# Antibody Fv variants against a Clostridiales DUF1292 protein

The target is a DUF1292 domain-containing protein from a Clostridiales bacterium.

Target sequence: MFNFLKFFKRKKEVKFEVEGEVYKIDEIGDDDKYVFLTRESDGSDKQVFDISDELYNQILDDGSIEYLVYKNGEFRVK

Starting Fv, with heavy (HC) and light (LC) chains each numbered sequentially: VH: QVQLQQPGAELVKPGASVKVSCKASGYDFDLLIIYWVKQRPGQGLEWIGRILIPLDKINYNQKFKGKATLTVDKSSSTAYMQLSSLTSEDSAVYYCAIRLIGPLKREEYWGQGTSVTVSS VL: DIVMTQSQKFMSTSVGDRVSVTCKASQNVRTGLAWYQQKPGQSPKALIYSASNRQSGVPDRFTGSGSGTDFTLTISNVQSEDLAEYFCQQRYGDESTFGAGTKLELK

All structures here are computed, and every binding outcome is a prediction drawn from the modeled interface, not a measurement.

## HC E107L

Against the target, the HC E107L variant is predicted to perform better than the starting design. Neither glutamate nor leucine at this CDR-H3 position makes steady contact with the target, so contacts do not explain the gain. Removing a negative charge may help the antibody approach an acidic surface. The mutation is kept, and this variant becomes the baseline.

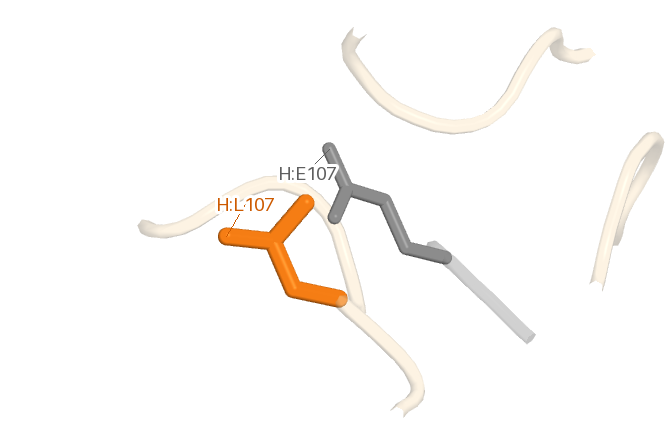
HC E107L, with no target residue near enough to draw; close-ups show the old side chain in gray, the new one in orange and target residues in blue. Only one of the repeated predictions is pictured each time, with dashes for its possible hydrogen bonds; a bond that most other predictions lack is treated as absent in the text.

## LC G32L

With LC G32L applied, predicted binding is enhanced. The CDR-L1 glycine has no steady contact, whereas leucine packs against target D30 in a loop and Y56 in a helix. HC R99 also gains packing on target D31, while LC R30 loses its contact with target N57. The leucine probably fills space that glycine leaves empty. It joins HC E107L in the baseline.

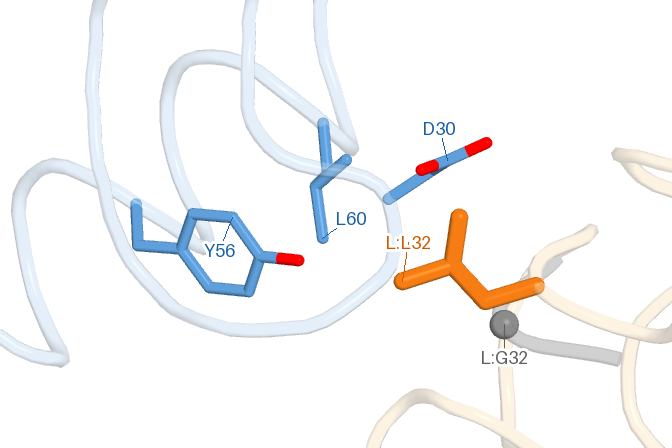
LC G32L with target D30, Y56 and L60.

## HC L55N

For predicted binding, HC L55N is about neutral. Leucine in CDR-H2 lies against target V48, F49 and D50. Asparagine keeps only the F49 packing but adds a hydrogen bond to that residue's backbone. HC L52 and P54 also pick up F49, while HC contacts with target Y34 and V48 are lost. The new interactions seem to offset the old ones, and the baseline keeps leucine.

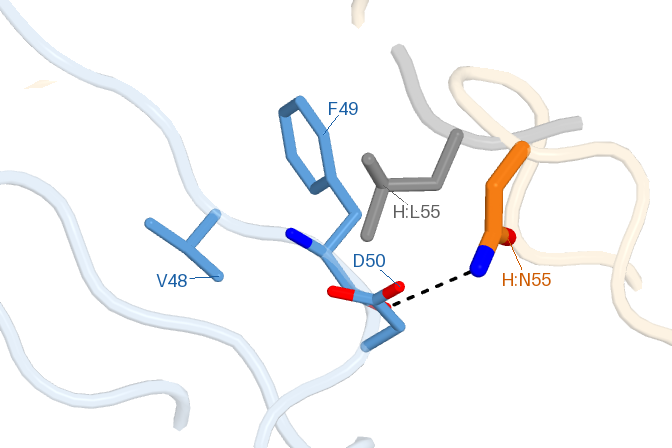
HC L55N with target V48, F49 and D50.

## HC R106Y

With HC R106Y introduced, predicted affinity falls sharply. The CDR-H3 arginine packs against target E27 and D30, forms salt bridges with both, and hydrogen-bonds to the backbone of target I28. Tyrosine holds no steady contact, and the antibody shifts on the target. A neutral ring probably cannot replace a charged group that ties two carboxylates and a backbone together. Arginine stays.

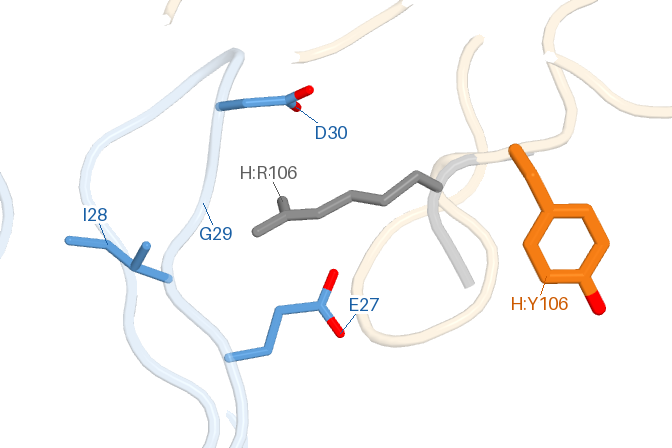
HC R106Y with target E27, I28, G29 and D30.

## HC R106F

The HC R106F variant underperforms the baseline by a wide predicted margin. Phenylalanine does reach the target, resting on E27, G29 and D30, but it can form neither the salt bridges nor the backbone hydrogen bond. A new salt bridge from LC R91 to target D30 does not rescue it. Together, the two aromatic variants suggest that this position needs charge and hydrogen-bond donors more than bulk.

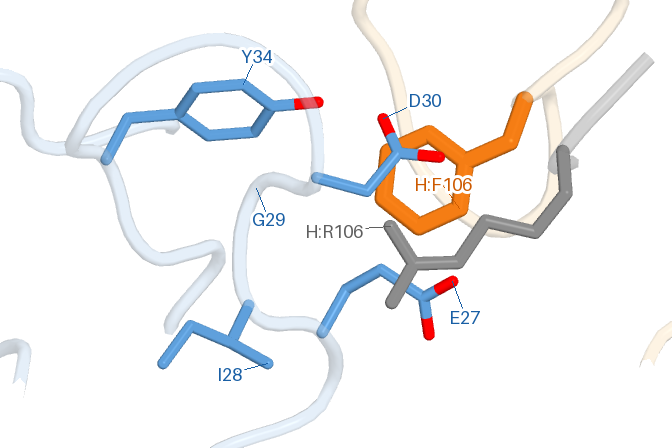
HC R106F with target E27, I28, G29, D30 and Y34.

## HC R50Y

In the model, HC R50Y appears to compromise binding severely. This CDR-H2 arginine forms salt bridges with target D31 and D32, and tyrosine retains only the packing on D32. HC R106, LC R91 and LC Y92 lose some packing as well. The likely cost is leaving two adjacent aspartates without a shared positive partner. The mutation is dropped.

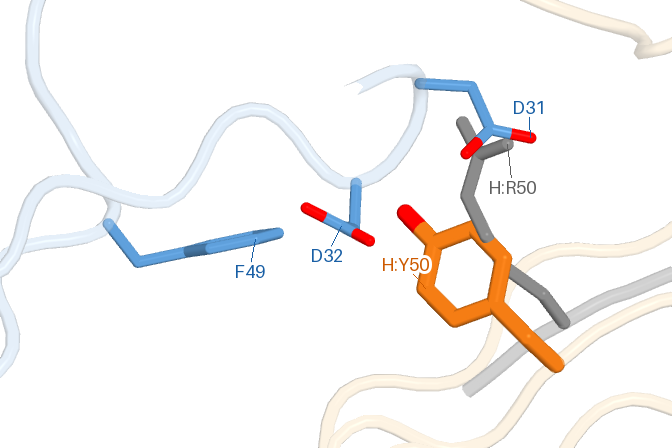
HC R50Y with target D31, D32 and F49.

## HC R99H

Against the target, the HC R99H variant is predicted to perform far worse than the baseline. The CDR-H3 arginine forms a salt bridge with target D30 and packs on D31, while histidine only grazes them. HC packing also moves off target Y34 and V48 toward Q47 and F49. Histidine is shorter and mostly uncharged at neutral pH, which probably makes it a poor partner for this loop.

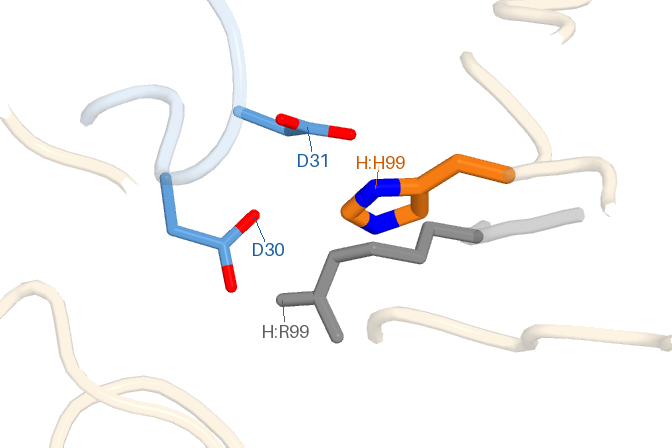
HC R99H with target D30 and D31.

## HC R99K

With HC R99K applied, predicted binding is reduced. Lysine preserves the salt bridge to target D30 but gives up the packing on D31. The penalty is smaller than for histidine, which suggests that charge does part of the work and arginine's broad, flat guanidinium group adds useful contact. The baseline retains R99.

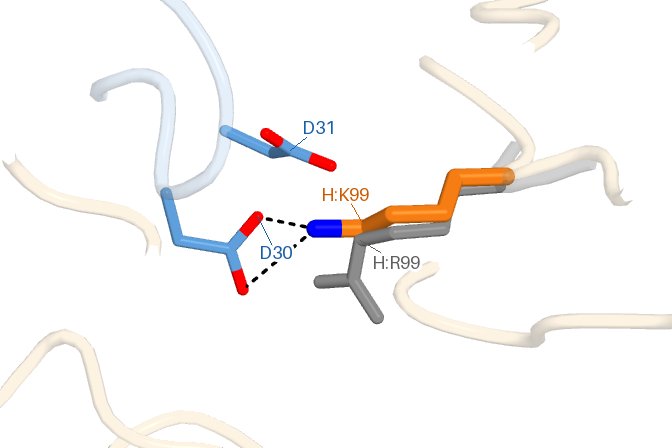
HC R99K with target D30 and D31.

## HC N59L

For predicted binding, HC N59L is detrimental. The CDR-H2 asparagine only brushes target D32, and leucine makes no steady contact. HC R99 also loses its packing on target D31. These small changes explain little, though a polar side chain may suit the edge of the acidic loop better. Asparagine stays.

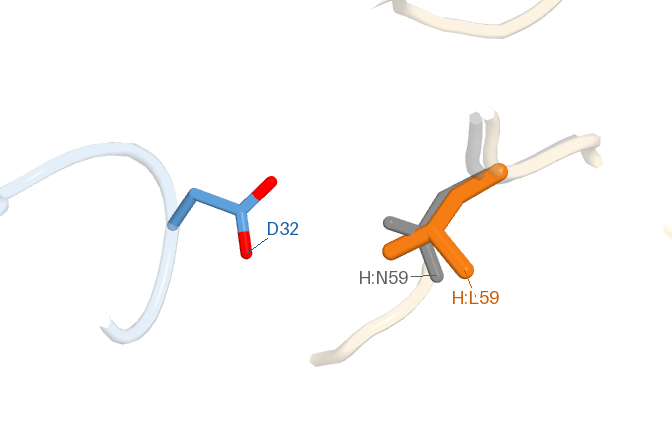
HC N59L with target D32.

## HC L52E

With HC L52E introduced, modeled affinity drops steeply. The CDR-H2 leucine packs on target D32 and Y34. Glutamate loses Y34 and puts a negative charge beside D32. The pose shifts, HC I33 loses its packing on target D31 and Y34, and the salt bridge to D31 passes from HC R50 to HC R99. Charge repulsion and lost hydrophobic contact probably both contribute, and the mutation is dropped.

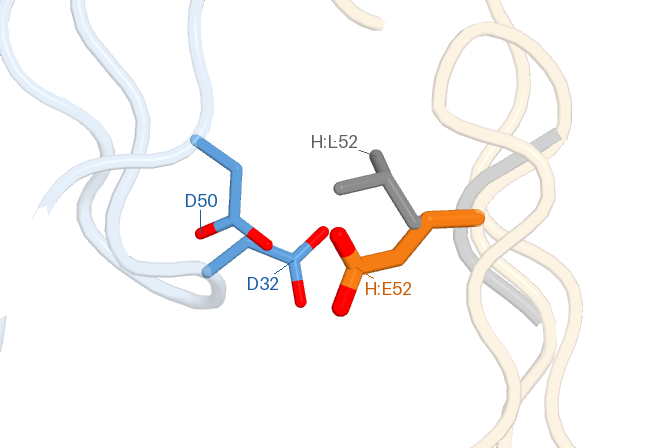
HC L52E with target D32 and D50, the old binder overlaid on the new pose.

## LC R91P

The LC R91P variant is predicted to underperform the baseline. In the baseline, this CDR-L3 arginine packs on target D31. Proline touches D30 instead, and the pose shifts, with HC R50 and R99 gaining polar contacts to D31 while several HC packing contacts disappear. Proline both removes a positive charge and constrains the backbone, and this variant cannot separate those effects. It is not kept.

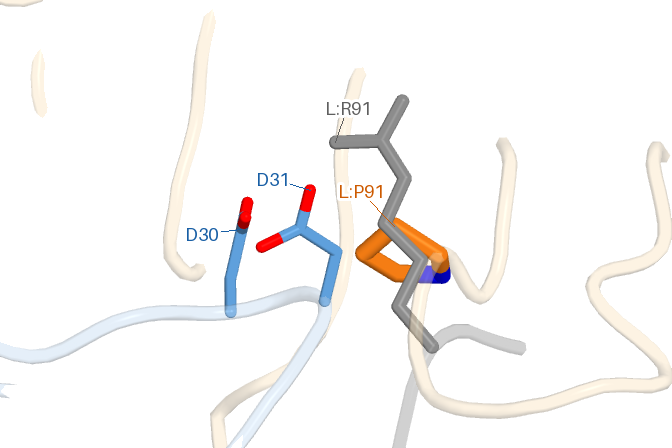
LC R91P with target D30 and D31.

## HC K57R

In the model, HC K57R appears to boost binding. The CDR-H2 lysine packs on target D32 and forms a salt bridge with it. Arginine keeps that bridge, adds another to target D50 and hydrogen-bonds to the backbone of target K33. Its longer reach and extra hydrogen-bond donors likely let it join two target loops. The baseline now carries HC E107L + HC K57R + LC G32L.

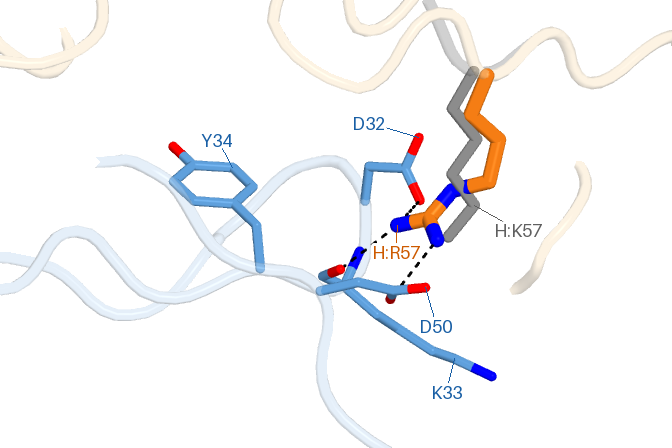
HC K57R with target D32, K33, Y34 and D50.

## LC S50R

Against the target, the LC S50R variant is predicted to perform worse than the baseline. The CDR-L2 serine hydrogen-bonds to target D30, whereas arginine packs there without forming a salt bridge. Despite some new packing elsewhere, HC K105 loses its contacts with target D26 and E27, and HC R106 its hydrogen bond to target I28. A large cation may crowd an aspartate already paired with HC R99 and R106. Serine stays.

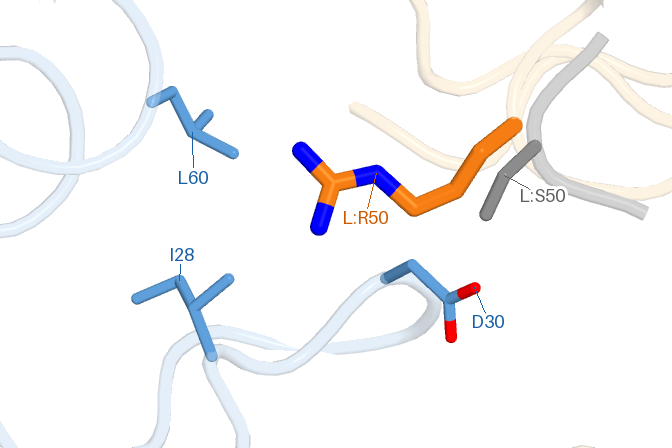
LC S50R with target I28, D30 and L60.

## LC R91I

With LC R91I applied, binding is expected to weaken. Isoleucine keeps the packing on target D31 and adds D30, but HC R99 loses its salt bridge to D30 and HC K105 lets go of target D26 and E27. Isoleucine and proline both remove a positive charge beside the acidic loop, so that charge may matter even without a steady salt bridge of its own. The baseline keeps arginine.

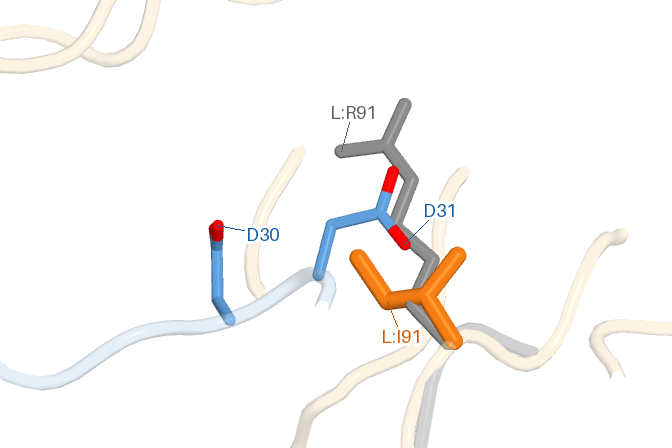
LC R91I with target D30 and D31.

## HC L55I

For predicted binding, HC L55I is unfavorable. Where leucine packs along target V48, F49 and D50, isoleucine makes only glancing contact with D50. HC K105 again loses target D26 and E27. Leucine and the tolerated asparagine both branch one carbon farther from the backbone than isoleucine does, so shape may matter more here than hydrophobicity. Leucine stays.

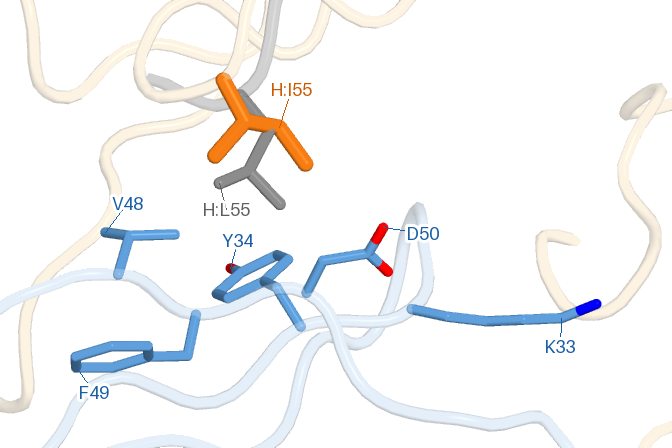
HC L55I with target K33, Y34, V48, F49 and D50.

## HC R57F

With HC R57F introduced, predicted affinity falls sharply. The salt bridges to target D32 and D50 and the hydrogen bond to the target K33 backbone all disappear, and phenylalanine finds no steady contact. The pose shifts, and HC I33 and R50 lose packing on target D31. The order of arginine, then lysine, then phenylalanine fits a site that rewards positive charge and multiple hydrogen bonds. The mutation is dropped.

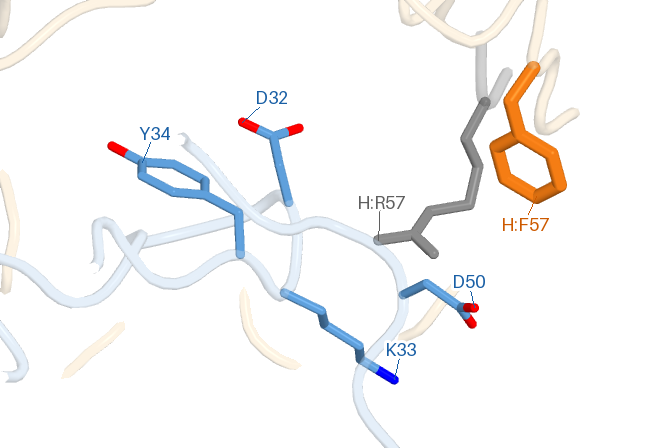
HC R57F with target D32, K33, Y34 and D50.

## Final design

The best design is HC E107L + HC K57R + LC G32L. It is predicted to bind far better than the starting Fv, and its interface is modeled with confidence.

Final sequence: VH: QVQLQQPGAELVKPGASVKVSCKASGYDFDLLIIYWVKQRPGQGLEWIGRILIPLDRINYNQKFKGKATLTVDKSSSTAYMQLSSLTSEDSAVYYCAIRLIGPLKRLEYWGQGTSVTVSS VL: DIVMTQSQKFMSTSVGDRVSVTCKASQNVRTLLAWYQQKPGQSPKALIYSASNRQSGVPDRFTGSGSGTDFTLTISNVQSEDLAEYFCQQRYGDESTFGAGTKLELK

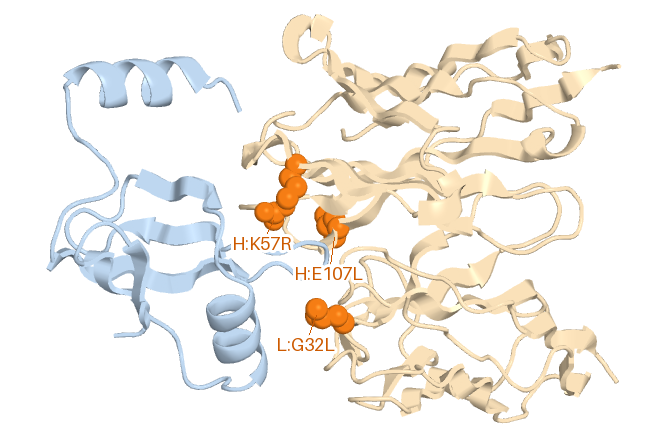
The final complex, with the target in pale blue, the binder in pale orange and side chains that differ from the start as orange spheres.

## What this target wants from a binder

Above all, the predictions favor arginines placed against the target's acidic D30, D31 and D32 loop and its neighbors. HC R106 pairs with target E27 and D30, HC R99 with D30, HC R50 with D31 and D32, and HC R57 with D32 and D50. Lysine falls short of arginine at both positions where the two are compared. LC R91 is also preferred beside target D31, and a small hydrogen-bonding serine at LC 50 beside target D30.

Around these charges, the predictions favor well-fitted nonpolar side chains: HC L52 on target D32 and Y34, LC L32 between target D30 and the helix, and HC L55 along target V48 to D50, where asparagine also serves. Leucine is preferred to glutamate at HC 107, without any direct contact. HC I33 and I101 on target Y34, LC Y92 and R30 on the helix, and LC D94 on target K33 also support the modeled interface, though no variant tests them.

The predictions argue against replacing the interface arginines with aromatic or other neutral residues, placing an acid beside target D32, or using isoleucine at HC 55 or leucine at HC 59. They also disfavor another arginine at LC 50, so added positive charge seems most useful where it has the room and geometry to pair with a carboxylate.